Student: A methionine on one strand of this target, an ABM domain-containing protein, lies beneath the first helix of a 75-residue minibinder.

The target is: MTIEYIRYVLVEHEPAALIAAYEQARVHLDMAPECLAYDLTQCDDEPNSLILRIEWTSGAAHMQGFRRGPHFPPFLAAIRAFIPEIAEMRHYRPRIVSGS

The starting binder is: SKLEEKIKEVEKEYLEYQLQFLDGLLNKEVKFTLKKGKLVPSKSKIKSREGRRKLWDAIEAWVEENLEEVRKEAQ

Backbone model:
Amino acid sequence: MTIEYIRYVLVEHEPAALIAAYEQARVHLDMAPECLAYDLTQCDDEPNSLILRIEWTSGAAHMQGFRRGPHFPPFLAAIRAFIPEIAEMRHYRPRIVSGS
Amino acid sequence: SKLEEKIKEVEKEYLEYQLQFLDGLLNKEVKFTLKKGKLVPSKSKIKSREGRRKLWDAIEAWVEENLEEVRKEAQ
């Protein structure tokens, strides 16, 4: 399992527009067997700063499976207007230190 | 149909531009750049927030123009 964090710092678009776009896009993650979970969060102090967190079965499943599979083009199409406002997009090893 | 095949070819190239752009956000080299407002083959890196916005807008313009051309040729 790997975790992808995608940070948006919006300039040209309102946060509501990005949120609405992900409400449309999420069905394509729901259909993707490589995607275990996702959430979109918003910074309390900076409403234009949002993070999408996606749990993938593996980095290979994300990059070779999802991005090359049938669900990626419609997923990307739903959020295409916001892509240039991505500030960070990286994979992380999960659960290095964890708790409940 | 022949029109559907041409549309699919444009959409495949568009997706390739999009995938390269996403790699460029990670400071990886991309295989295109802008020259006179047009996408051209070149090895480049996306160096700034303004630079990436211009490049993305050019990709979006490219797909619009190419889909329009394909539809006009089918008339």
């Amino acid at each position: 399992m790997t975790i992808e964090y995608i940070r948006y710092v919006l300039v040209e678009h309102e946060p509501a527009a990005l949120i609405a776009a992900y409400e449309q896009a999420r069905v394509h993650l729901d259909m993707a067997p490589e995607c275990l979970a996702y959430d979109l969060t918003q910074c309390d102090d900076e409403p234009n700063s949002l993070i999408l967190r996606i749990e993938w079965t593996s980095g290979a499943a994300h990059m070779q499976g999802f991005r090359r599979g049938p669900h990626f083009p419609p997923f990307l199409a739903a959020i295409r207007a916001f892509i240039p406002e991505i500030a960070e997009m990286r994979h992380y090893r999960p659960r290095i230190v964890s708790g409940s | 149909s022949k029109l559907e095949e041409k549309i699919k070819e444009v959409e495949k190239e568009y997706l390739e531009y999009q995938l390269q752009f996403l790699d460029g956000l990670l400071n990886k080299e991309v295989k295109f750049t802008l020259k006179k407002g047009k996408l051209v083959p070149s090895k480049s890196k996306i160096k700034s927030r303004e630079g990436r916005r211009k490049l993305w807008d050019a990709i979006e313009a490219w797909v619009e123009e190419n889909l329009e051309e394909v539809r006009k040729e089918a008339q």

Tutor: That is target Met89. Binder helix 1 covers it and target Phe72, Leu76 and Ile83, while helix 2 meets Arg80, Pro84 and Glu85. All structures and binding effects here are computed predictions, not measurements.

Student: Would you expect N27K, in helix 1, to help the binder engage?

Tutor: No, it should hinder engagement greatly. The variant cannot be placed reliably on the target. Binder Asn27 has no stable contact, so the contacts don't explain why.

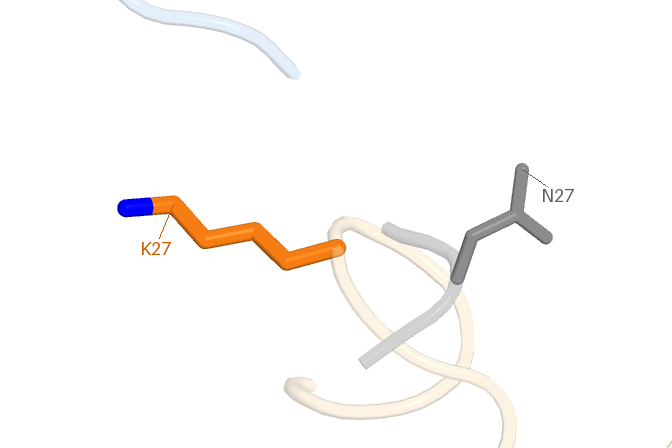
N27K overlaid on the earlier pose, old side chain gray and new orange, with no target residue (otherwise blue) near enough to draw. In every panel, a dashed line is a polar contact in that particular model; only those that persist from model to model count as bonds in the text.

Student: So if I introduce R52L, in helix 2, does binding go down?

Tutor: No, predicted binding goes up, making this the running best. Binder Arg52 hydrogen-bonds to the backbone of target Pro84 and Ile86, whereas Leu52 has no lasting contact. Elsewhere, binder Leu22 trades target Met89 for Phe72 and Leu76, among other shifts, so the binder may be settling differently.

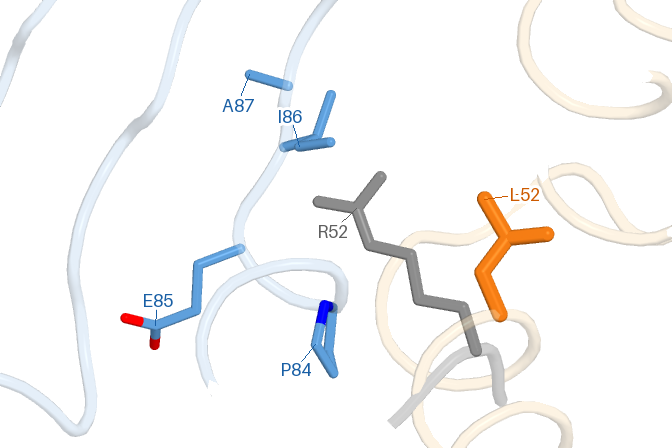
R52L beside target Pro84, Glu85 and Ile86.

Student: Does L25A, in helix 1, give better affinity than the running best has?

Tutor: No, poorer predicted affinity. Binder Leu25 rests against target Met89, which alanine seems too short to hold. Binder Leu26 also loses target Met63 and Arg90.

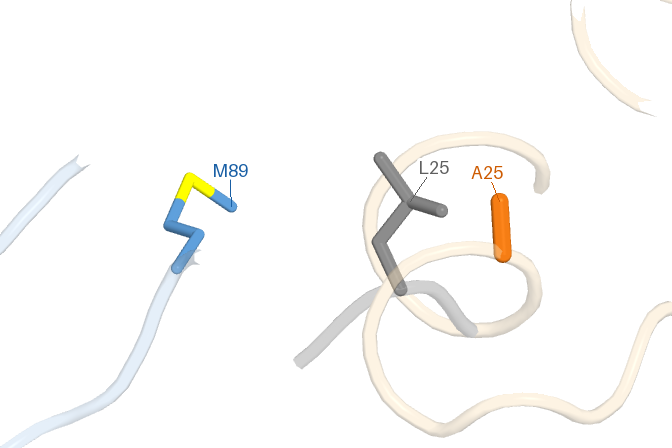
L25A beside target Met89.

Student: Would you expect R49V, in helix 2, to help?

Tutor: No, it should hinder engagement. Binder Arg49 hydrogen-bonds to the backbone of target Val9 and Glu85. Valine's side chain cannot donate those bonds and only grazes target Pro84.

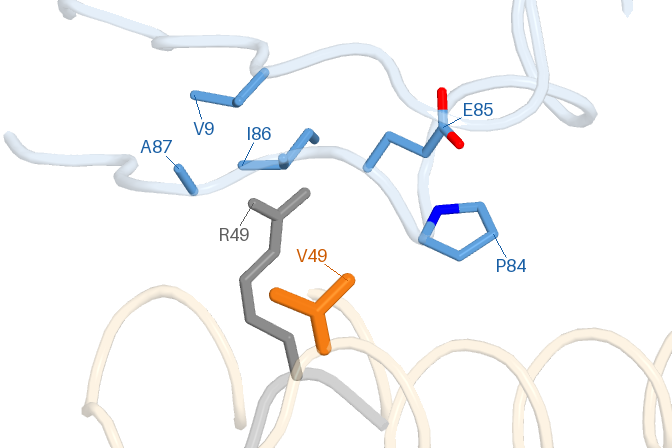
R49V with target Val9, Pro84 and Glu85.

Student: If I introduce L25E, does binding go down?

Tutor: Yes, predicted binding drops sharply, and no dependable pose emerges. Replacing the leucine against target Met89 with a carboxylate probably costs both nonpolar packing and hydration of the charge.

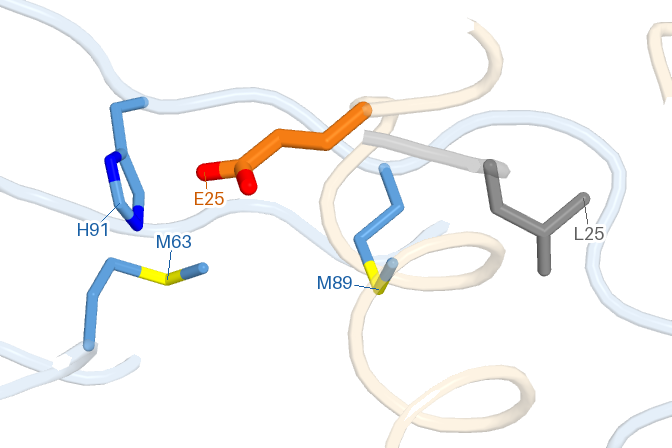
L25E overlaid on the earlier pose, with target Met63, Met89 and His91.

Student: Does F21M, in helix 1, improve affinity?

Tutor: No, modelled affinity is poorer. Binder Phe21 lies against target Ile83, while methionine finds no stable partner and neighbouring contacts rearrange. A rigid ring may cover this nonpolar spot better than a flexible chain.

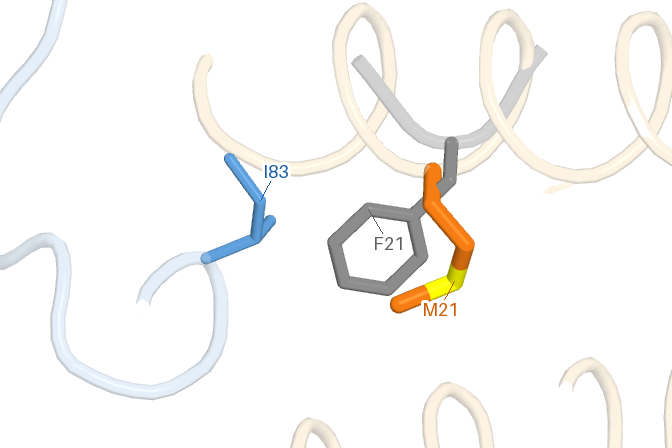
F21M beside target Ile83.

Student: Would you expect Y14W, in helix 1, to help?

Tutor: Yes, it should help, and it joins R52L in the running best. Binder Tyr14 both touches and hydrogen-bonds to target Arg80. Tryptophan keeps only the packing, so its broader ring, well suited to lying against arginine, may outweigh the lost bond.

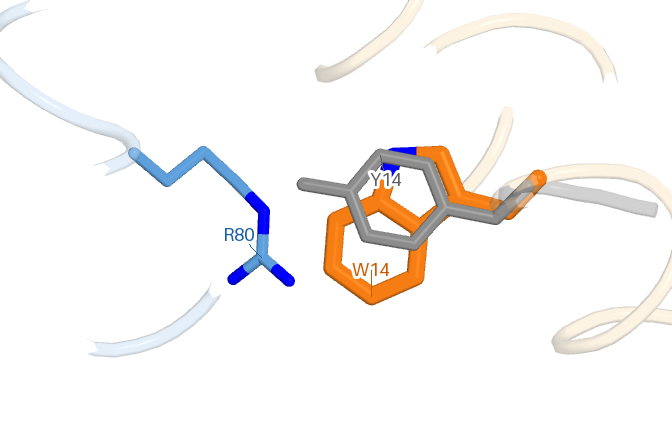
Y14W beside target Arg80.

Student: If I introduce R49N, does binding go down?

Tutor: Yes, it is predicted to drop. The bonds to the backbone of target Val9 and Glu85 vanish again. Asparagine can donate hydrogen bonds but is short, like valine, suggesting that arginine's reach matters.

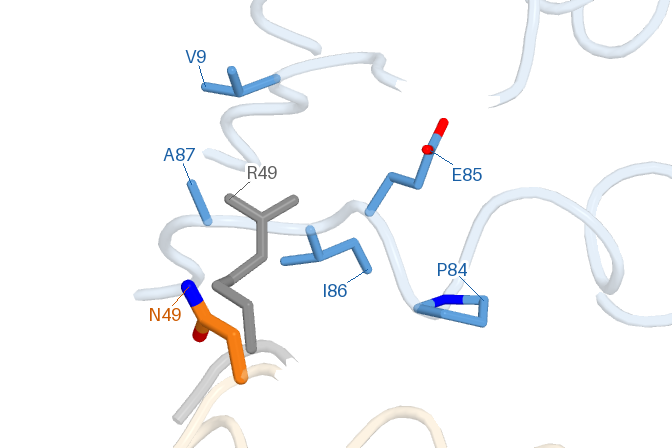
R49N with target Val9 and Glu85.

Student: Does L26I, in helix 1, give better affinity?

Tutor: No, about equal predicted affinity, so leucine stays. Isoleucine keeps binder Leu26's contacts with target Met63, Met89 and His91, though not Arg90. Similar nonpolar bulk apparently serves about as well.

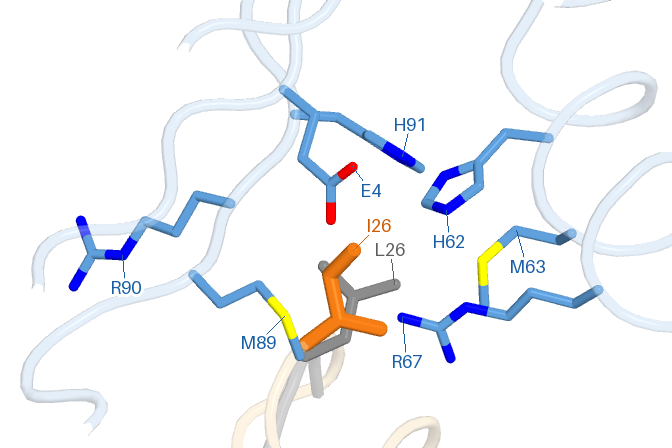
L26I among target Met63, Met89, Arg90 and His91.

Student: Would R53N, in helix 2, help engagement?

Tutor: No, it should hinder it severely. Binder Arg53 forms salt bridges with target Glu12 and Glu85 and touches Pro84. With short, neutral asparagine, the binder's placement becomes uncertain, plausibly because those charge pairs are gone.

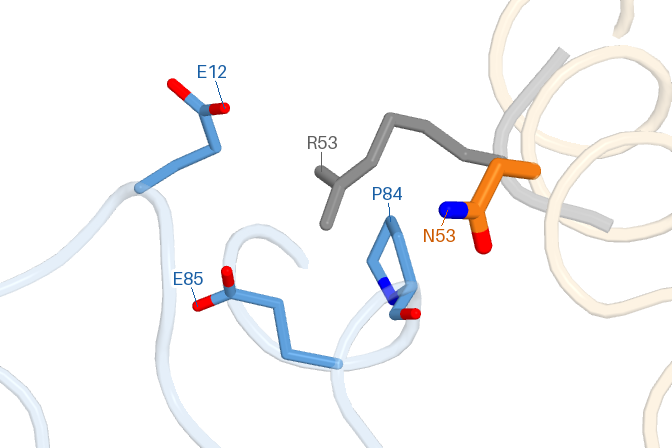
R53N with target Glu12, Pro84 and Glu85.

Student: And with R53L, does binding go down?

Tutor: Yes, computed binding falls steeply, again without a trustworthy pose. Leucine offers bulk but no charge, so nonpolar packing alone seems insufficient beside these acidic loops.

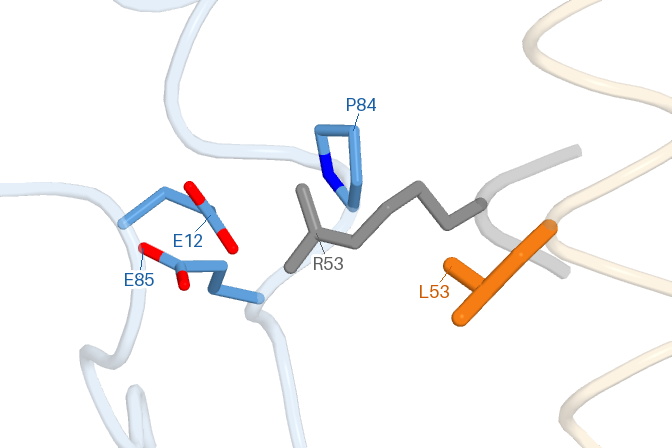
R53L with target Glu12, Pro84 and Glu85.

Student: Does L25A improve affinity now that the binder carries Trp14?

Tutor: No, predicted affinity is far poorer. Alanine only brushes target Met89, and binder Leu26 and Lys28 both lose target Arg90, with Leu26 also leaving His91. Leucine's bulk probably helps seat this end of the helix.

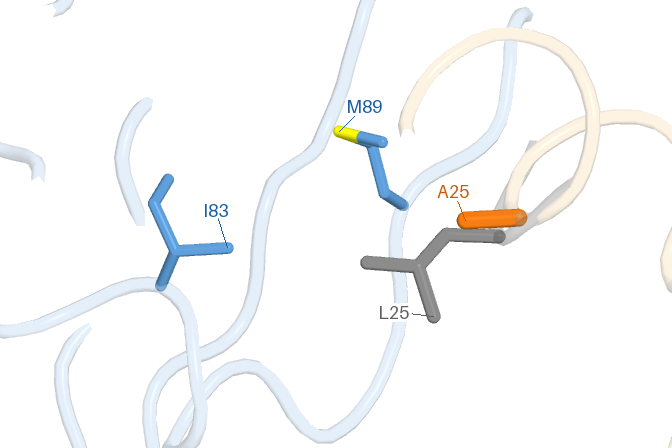
L25A with target Ile83 and Met89.

Student: Would you expect L26R to help?

Tutor: Yes, it should help, and it enters the running best. Binder Arg26 gives up leucine's packing with target Met63, Arg90 and His91 but still touches Met89, adding a hydrogen bond to its backbone and a salt bridge to target Glu4. These apparently outweigh the like charge of nearby target Arg67.

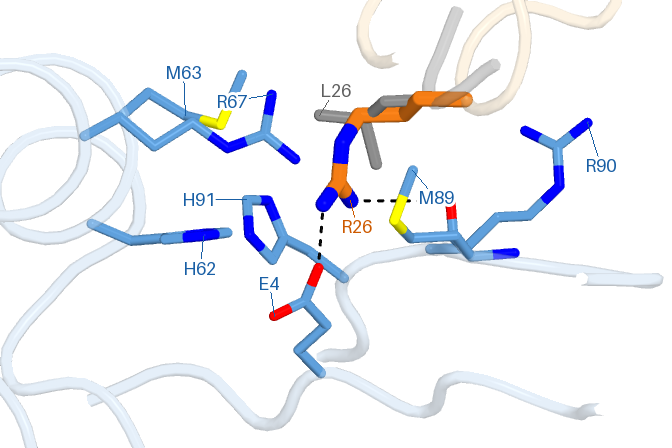
L26R among target Glu4, Arg67 and Met89.

Student: If I restore the original arginine with L52R, does binding go down?

Tutor: Yes, predicted binding drops a long way. Neither residue holds a target contact here, but binder Arg26 loses its bond to the backbone of target Met89. The preference for leucine looks indirect, and its cause remains unclear.

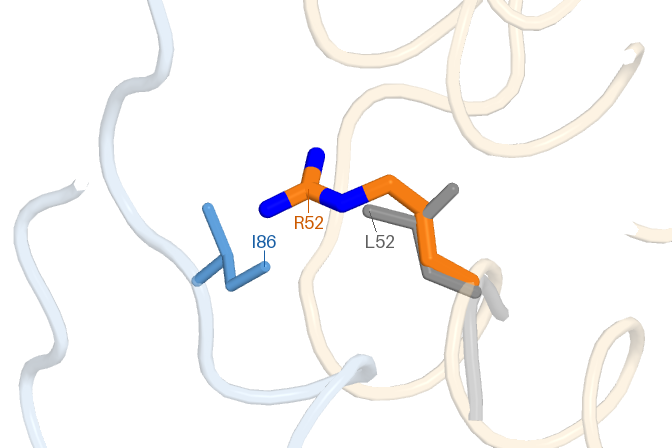
L52R beside target Ile86.

Student: Does D23S, in helix 1, give better affinity?

Tutor: No, poorer modelled affinity. Binder Asp23 forms a salt bridge with target Arg67, which neutral serine cannot replace. Binder Arg53 regains a bridge to target Glu85, apparently without compensating.

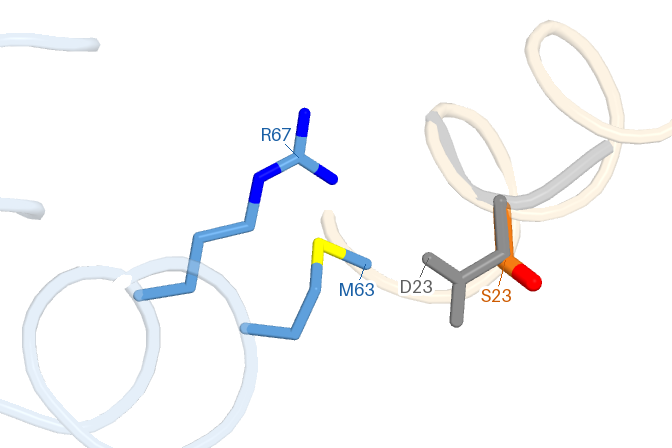
D23S with target Met63 and Arg67.

Student: Would you expect Q18R, in helix 1, to help?

Tutor: No, it should hinder engagement. Both residues touch target Leu76, but only binder Gln18 hydrogen-bonds to target Arg80, probably as an acceptor, a role arginine's side chain cannot fill. Binder Trp14 also loses Arg80, although binder Glu60 gains a salt bridge to it.

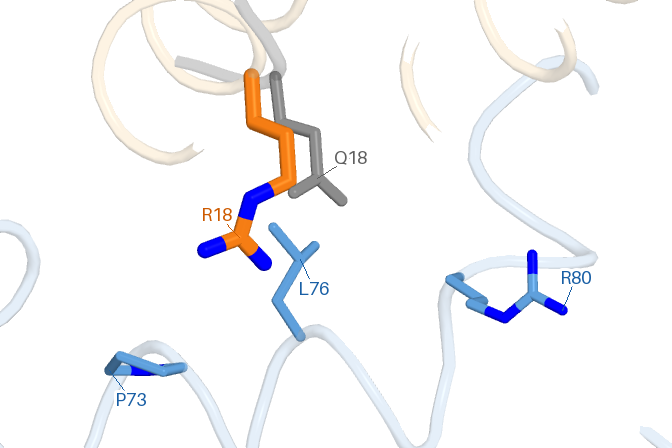
Q18R with target Pro73, Leu76 and Arg80.

Student: Which design is best overall?

Tutor: The one carrying Y14W, L26R and R52L, predicted to bind far better than the start, with a confidently modelled interface: SKLEEKIKEVEKEWLEYQLQFLDGLRNKEVKFTLKKGKLVPSKSKIKSREGLRKLWDAIEAWVEENLEEVRKEAQ

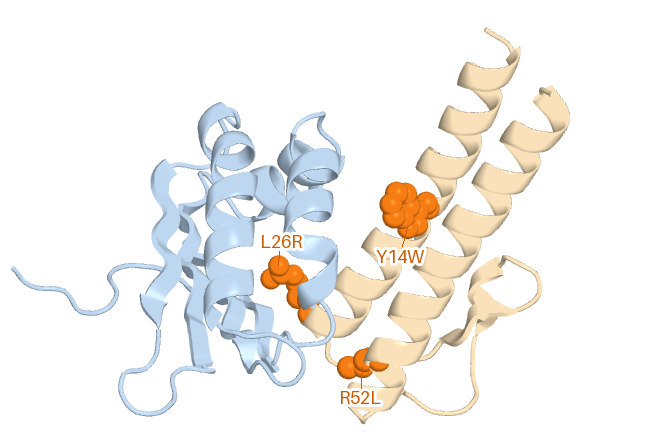
The final complex, target pale blue and binder pale orange, with side chains changed by Y14W, L26R and R52L as orange spheres.

Student: So what does this target want from a binder?

Tutor: The predictions favor a nonpolar face on helix 1, with binder Leu15 and Leu19 on target Phe72, and binder Phe21, Leu22 and Leu25 across target Ile83, Ile86 and Met89. Around target Arg80, they favor binder Trp14 and Gln18, accompanied by Trp56. Binder positions 15, 19, 22 and 56 are never varied, so their case rests on contacts alone.

They also favor matched polar partners: binder Asp23 for target Arg67, binder Arg26 for target Glu4 and the Met89 backbone, and binder Arg49 for the target's Val9 backbone. Binder Arg53 is preferred near the acidic loops, though it touches only target Pro84 in the final model. Binder position 52 does better as leucine than arginine, despite lacking direct contact.

On the binder, they disfavor shrinking or charging position 25, shorter neutral residues at 49 or 53, methionine at 21, serine at 23, arginine at 18 and lysine at 27.